# Mutating a minibinder against a Rhizobium phage tail assembly protein

A helical valine stands out at the binding site of this Rhizobium phage tail assembly protein: in the starting design, an 83-residue minibinder, nonpolar side chains from helices 1 and 3 crowd around it. All structures and outcomes here are computer predictions, and none comes from an experiment.

Target sequence: MDSSSLPAWATITYPLIFPVGDLTTLTFSEPNGEALEAIDELGIEEGKTPSVRQTMGLISALSGVPVETIRKFNQRDIKGAANALVPLVTGEPETSASP

Starting design: LSMLRLAKIILRVVVHVNMLMIKQERIAKAGGEGAEEIAKEAERIAQEMSKKYDKKLDEAERRGESYREVFRELGEALERVAN

The two are predicted to dock like this:
Amino acid sequence: MDSSSLPAWATITYPLIFPVGDLTTLTFSEPNGEALEAIDELGIEEGKTPSVRQTMGLISALSGVPVETIRKFNQRDIKGAANALVPLVTGEPETSASP
Amino acid sequence: LSMLRLAKIILRVVVHVNMLMIKQERIAKAGGEGAEEIAKEAERIAQEMSKKYDKKLDEAERRGESYREVFRELGEALERVAN
């Protein structure tokens, strides 16, 4: 049984600058309905500054990594992970950069 | 939760994490001096950027356009503030 069952074409990886325990990379996927509901429940409101906790919750919901682990990230990795989320909503095309 | 709303959530998070790092770097560069003023300026910029690009996401959605250009412009704006 493999823990990595996500399709390769749906996966965005972000390598941690500062690994936490055994975690060396984050894998982000296009959100399904459960992920979207979890994100909605973070309560990030228009016109309001998202808290650091809401930021970590977003990363957690899209990566499947528990928020307690993300709380241990270096700030550069919080920024890097957040920036890595952008292609999920820009509709990054399946580019034929590889075979 | 719609893709527009998800894009707005990601927008706000990206703006604020980047501005947090810029704030911390500027405070460290100043040796801690003026930390309150630096933090207030970073918050002001973050709110202005969030509002500006939130509106641009609404416009892109209304025109049936991708959000890619909005986030590209945002990235350039954040780079300018960082340097």

That valine is the target's Val89. Binder helix 1 runs past it and supplies most of the interface, while helix 2 passes near the target's Glu46. Each variant adds one mutation to the best design so far and is compared with that design.

Variant 1. The binder's first residue, Leu1, lies in a loop and rests against the target's Leu36. What does L1M do? Result: The modelled interface improves, and L1M is carried forward. Met1 keeps Leu36 and also reaches the target's Ile39 and Asp40, although binder Lys8 loses its salt bridge to target Glu46. The longer, unbranched side chain probably lies along more of this target helix.

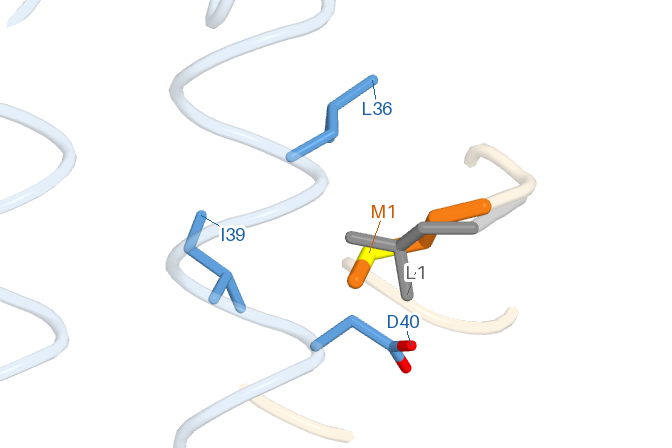
L1M, with the old side chain in gray, the new one in orange, and target residues Leu36, Ile39 and Asp40 in blue. These views use one predicted model apiece and draw its polar contacts as dashes; the text follows the consensus of the predictions, so the two can differ.

Variant 2. In binder helix 3, Tyr67 leans on the target's Val89. How does Y67H fare? Result: It ranks lower, so tyrosine stays. His67 only grazes target Val89 and Thr90, while binder Met21 gains contact with target Gln75. A smaller, more polar ring probably covers the nonpolar valine less well.

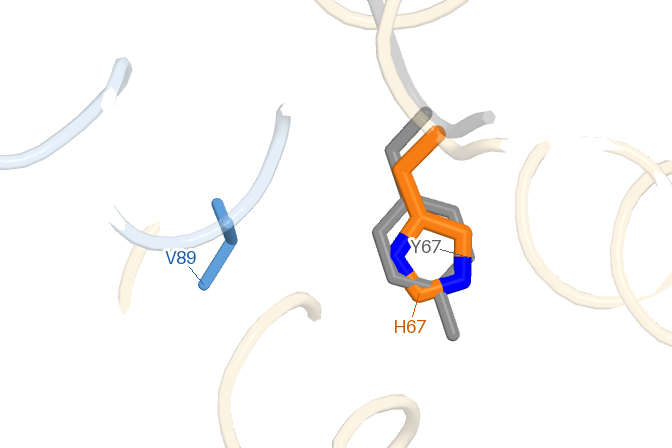
Y67H beside the target's Val89.

Variant 3. His16, in binder helix 1, touches the target's Thr49 and Pro50 and hydrogen bonds to the proline's backbone. What follows from H16V? Result: The ranking hardly moves, and His16 is retained. Val16 touches the same two residues without the hydrogen bond. Among shifts nearby, binder Lys8 regains its salt bridge to target Glu46, so the lost bond may be either minor or offset.

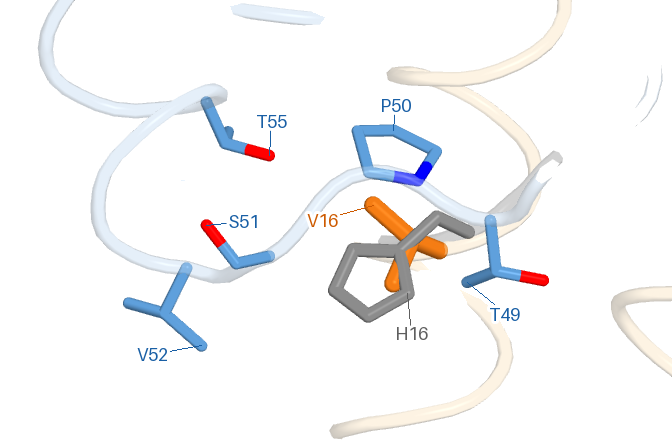
H16V with target residues Thr49, Pro50, Ser51, Val52 and Thr55.

Variant 4. Midway along binder helix 1, Val13 sits against the target's Pro50, Thr55 and Leu58. What is the effect of V13Y? Result: This variant is expected to be a weaker binder and is set aside. Tyr13 leaves Pro50, reaches target Ile59, Ile78, Ala82 and Leu85, and hydrogen bonds to the Ile78 backbone. Meanwhile, binder Ile9 and Arg12 trade some of their contacts for others, suggesting that the ring fits only by disturbing its neighbors.

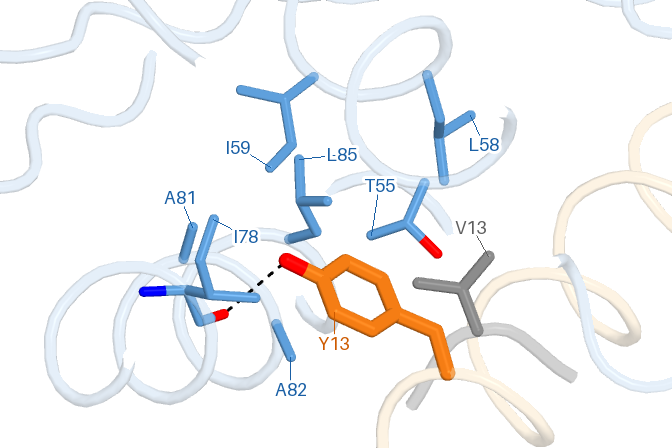
V13Y among target residues Thr55, Leu58, Ile59, Ile78, Ala82 and Leu85.

Variant 5. Asn18 of binder helix 1 lies against the target's Lys79 and hydrogen bonds to its Asn83. Does N18T change the prediction? Result: There is no clear difference, and Asn18 remains. Thr18 still meets Lys79 but drops the bond to Asn83, which therefore seems to contribute little.

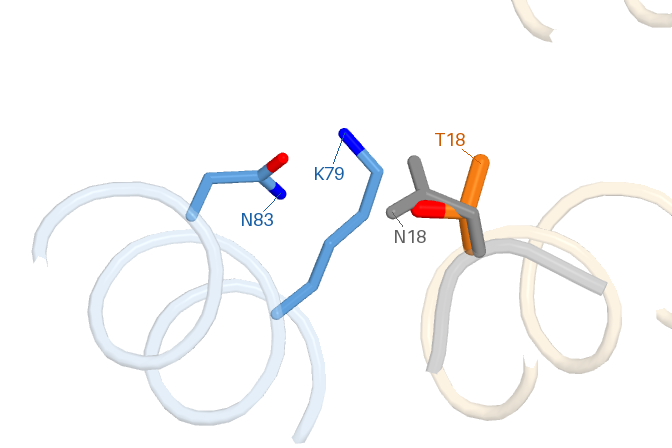
N18T next to the target's Lys79 and Asn83.

Variant 6. Binder Val13 still contacts the target's Pro50, Thr55 and Leu58. How does V13F compare? Result: The predicted loss is large, and valine stays. Phe13 reaches the same target residues as tyrosine did, and again binder Ile9 loses target Ile39 while binder Arg12 loses its packing against target Glu45 and Glu46. Both rings appear too bulky here. Phenylalanine may fare worse because it has no hydroxyl to make a compensating hydrogen bond.

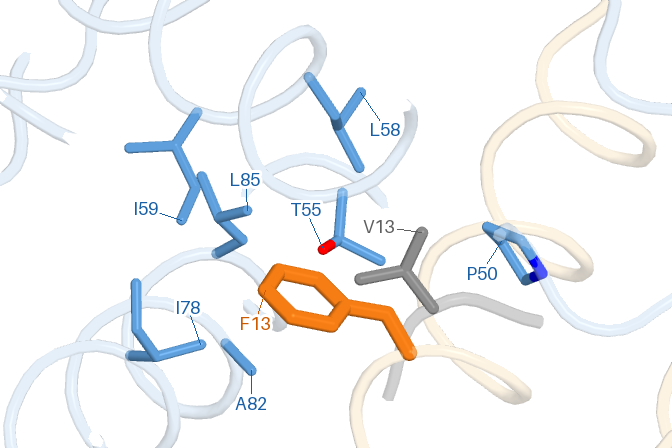
V13F among target residues Pro50, Thr55, Leu58, Ile59, Ile78, Ala82 and Leu85.

Variant 7. Toward the end of binder helix 1, Gln24 now just brushes the target's Gln75. What happens with Q24M? Result: The variant ranks about level and is not adopted. Met24 settles against Gln75, while binder Ile9 loses target Ile39. Nonpolar contact with a polar residue at the rim probably offers little.

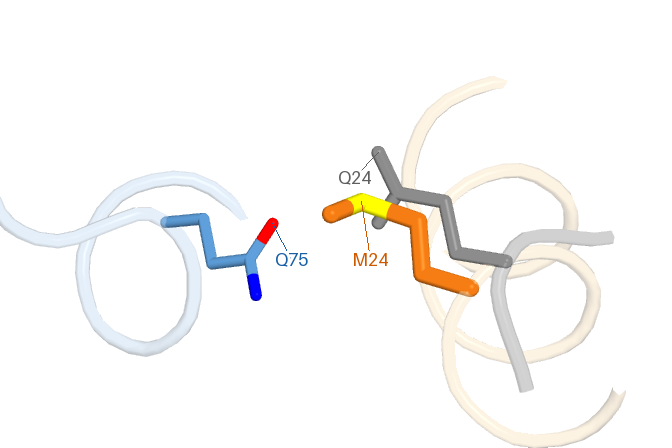
Q24M near the target's Gln75.

Variant 8. Q24N shortens the same binder glutamine, with its glancing contact to target Gln75, but keeps the amide. Where does it rank? Result: It is about even with the best design so far, so Gln24 stays. Asn24 hydrogen bonds to Gln75, but such a bond may merely replace one to water.

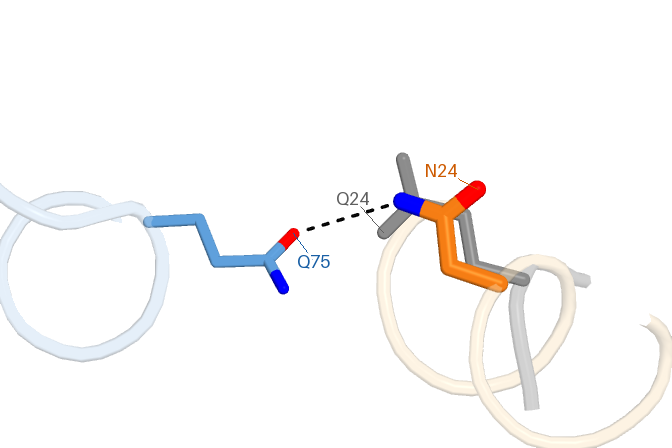
Q24N near the target's Gln75.

Variant 9. Q24R puts a long, positive side chain where binder Gln24 skims target Gln75. What is the outcome? Result: The modelled interface is neither better nor worse, and glutamine is kept. Arg24 also hydrogen bonds to Gln75, while binder Met21 loses target Arg76. Position 24 appears tolerant of quite different chemistries.

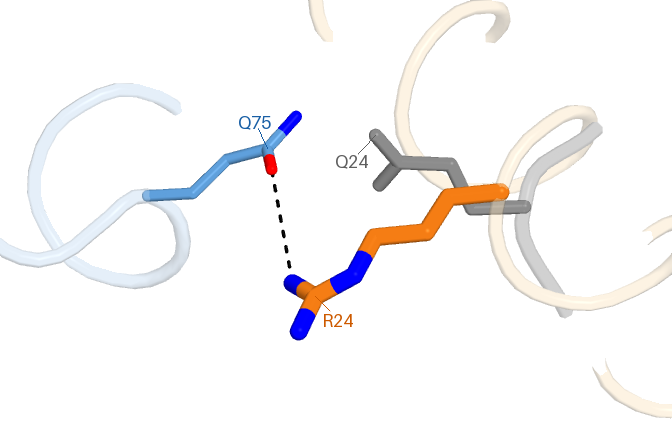
Q24R near the target's Gln75.

Variant 10. Val17, in binder helix 1, contacts the target's Lys79 and Ala82. What comes of V17A? Result: The variant is expected to be a stronger binder and becomes the best design so far. Ala17 touches only Lys79, and binder Ile9 gains target Ile44. Alanine suits a helix better than beta-branched valine does, and removing the branch may also let helix 1 settle more comfortably on the target.

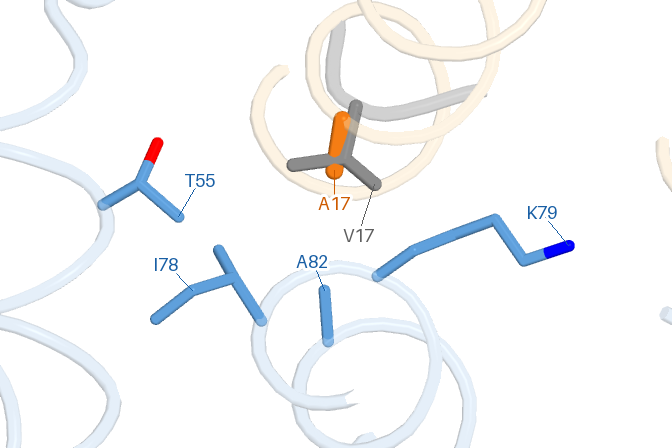
V17A with target residues Thr55, Ile78, Lys79 and Ala82.

Variant 11. In binder helix 2, Asp54 sits close to the target's Glu46, and both are negatively charged. What does D54I do to this design? Result: The ranking is essentially unchanged, so Asp54 remains. Ile54 removes the like-charge pairing but makes no consistent contact with the target. Relieving that repulsion seems to be worth little in this design.

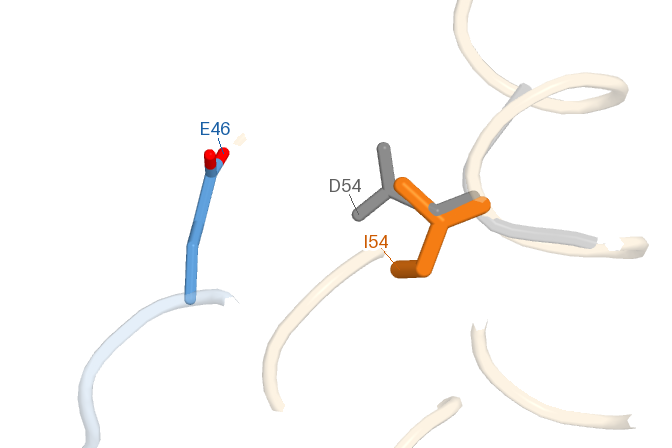
D54I and the target's Glu46.

Variant 12. Binder Ala17 touches just Lys79 on the target. How does A17Q turn out? Result: It brings neither a predicted gain nor a loss, and alanine stays. Gln17 adds contacts with target Thr55, Ile78 and Ala82. Since this larger residue does as well as alanine, valine's drawback was probably its branching close to the backbone more than its size.

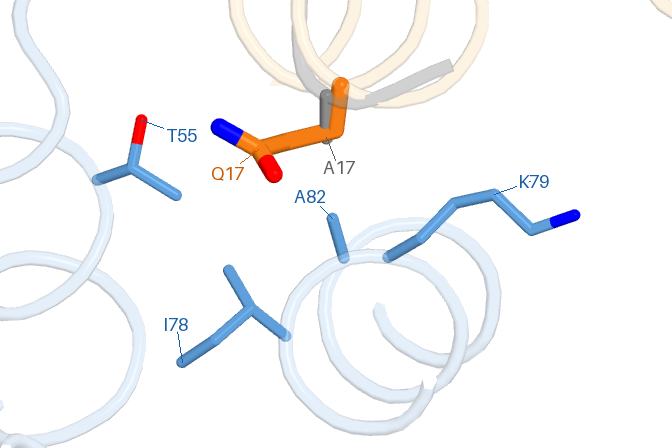
A17Q with target residues Thr55, Ile78, Lys79 and Ala82.

Variant 13. D54N keeps the shape of binder Asp54 while removing its charge beside target Glu46. How does the model respond? Result: The two designs rank alike, and the mutation is dropped. Asn54 makes only faint contact with Glu46, and binder His16 loses its hydrogen bond to target Pro50. Neutralizing this position again appears insufficient.

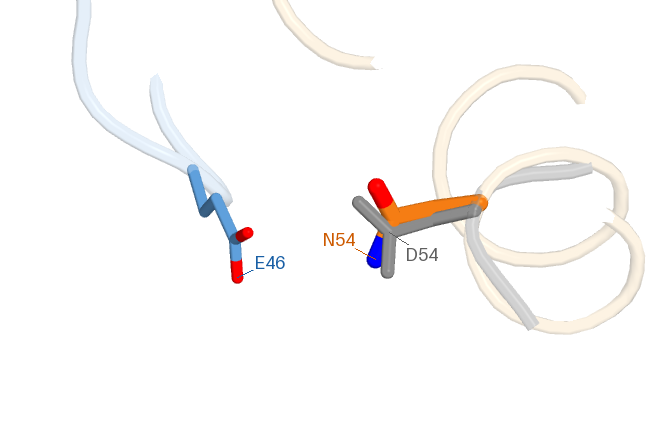
D54N and the target's Glu46.

Variant 14. D54K reverses the charge that binder Asp54 presents to target Glu46. What is predicted? Result: The standing is much the same, so aspartate is retained. Lys54 lies against Glu46 without forming a salt bridge, and binder Arg68 loses contact with target Thr90. Opposite charges may gain little when they do not pair closely.

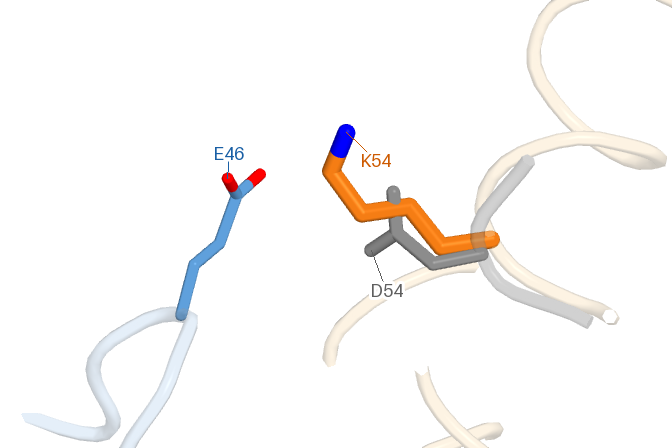
D54K and the target's Glu46.

Variant 15. Glu79, in binder helix 3, has no lasting contact with the target. Does E79M matter? Result: The modelled interface holds level, and Glu79 stays. Met79 does not engage the target either, which probably explains the tie. A hydrogen bond appears elsewhere, between binder Gln47 and target Thr49, without evident benefit.

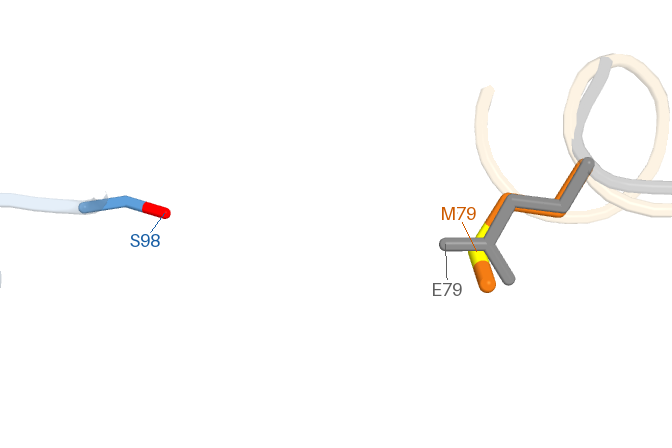
E79M with the target's Ser98.

Variant 16. Arg12 of binder helix 1 lies along a target loop, touching Glu45, Glu46 and Pro50 and hydrogen bonding to the Glu45 backbone. What does R12I bring? Result: It brings a predicted gain and is carried forward. Ile12 nestles against target Ile44 and Pro50. Binder Gln47 gains a hydrogen bond to target Thr49, while binder His16 loses its own to Pro50. Despite the loop's glutamates, this spot seems better served by a compact side chain covering the loop's nonpolar residues.

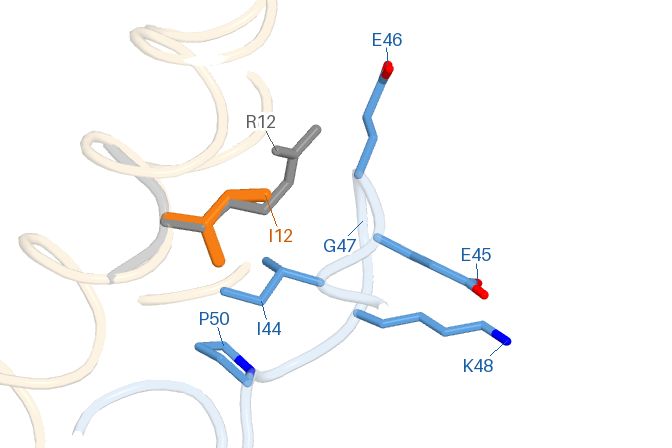
R12I beside target residues Ile44, Glu45, Glu46, Gly47, Lys48 and Pro50.

Variant 17. Binder Asn18 still meets the target's Lys79 and hydrogen bonds to its Asn83. How does N18Y fare? Result: The modelled interface deteriorates, and asparagine is kept. Tyr18 holds on to Lys79 but loses the bond, and other contacts lapse, including that of binder Ile12 with target Ile44. Threonine gave up the same bond harmlessly in an earlier design, so the ring's bulk is the likelier cause.

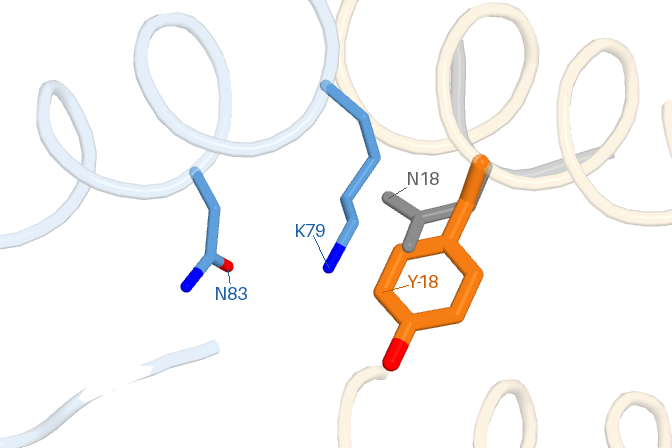
N18Y next to the target's Lys79 and Asn83.

Variant 18. Binder Asp54 now touches the target's Glu46, with their like charges still close. What does D54I do to this design? Result: It ranks higher and is adopted. Ile54 rests against Glu46 with no charge repulsion. The same mutation made no difference in variant 11, and only R12I separates the two backgrounds. Binder Arg12 may have offset the repulsion, or occupied the surface of Glu46 that Ile54 now reaches.

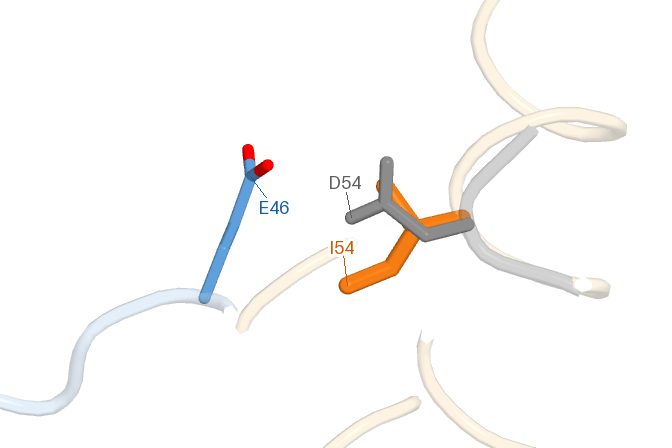
D54I and the target's Glu46.

The best design overall combines L1M, R12I, V17A and D54I. It ranks far higher than the starting design, and its interface is predicted with confidence.

Final design: MSMLRLAKIILIVVVHANMLMIKQERIAKAGGEGAEEIAKEAERIAQEMSKKYIKKLDEAERRGESYREVFRELGEALERVAN

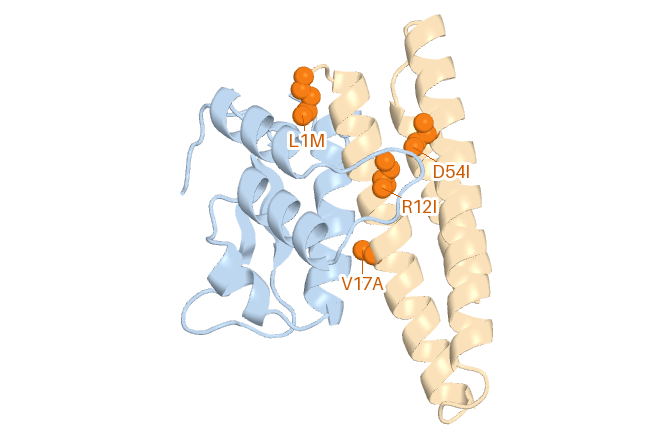
The whole final complex, with the target in pale blue, the binder in pale orange and the side chains that differ from the start as orange spheres.

What does this target want from a binder? The predictions favor a nonpolar face on binder helix 1. Binder Met3, Leu6, Ala7 and Ile10 gather around target Val89, joined by Tyr67 and Phe71 from helix 3, although only Tyr67 of this group is tested. Binder Ile9 and a compact Val13 cover target Leu58, and a flexible Met1 spans target Leu36, Ile39 and Asp40. Along the target loop from Ile44 to Pro50, isoleucine is favored at binder position 12 and, once that is present, at 54. Position 17 does best without a beta branch, as alanine or glutamine.

Polar contacts border this face, including salt bridges from binder Arg5 and Lys8 to target Asp40 and Glu46, respectively. The mutations tried at binder positions 16, 24 and 79 make little difference. The predictions disfavor aromatic rings at 13, tyrosine at 18 and histidine at 67, and they appear to reward a side chain's fit more than the number of residues it touches.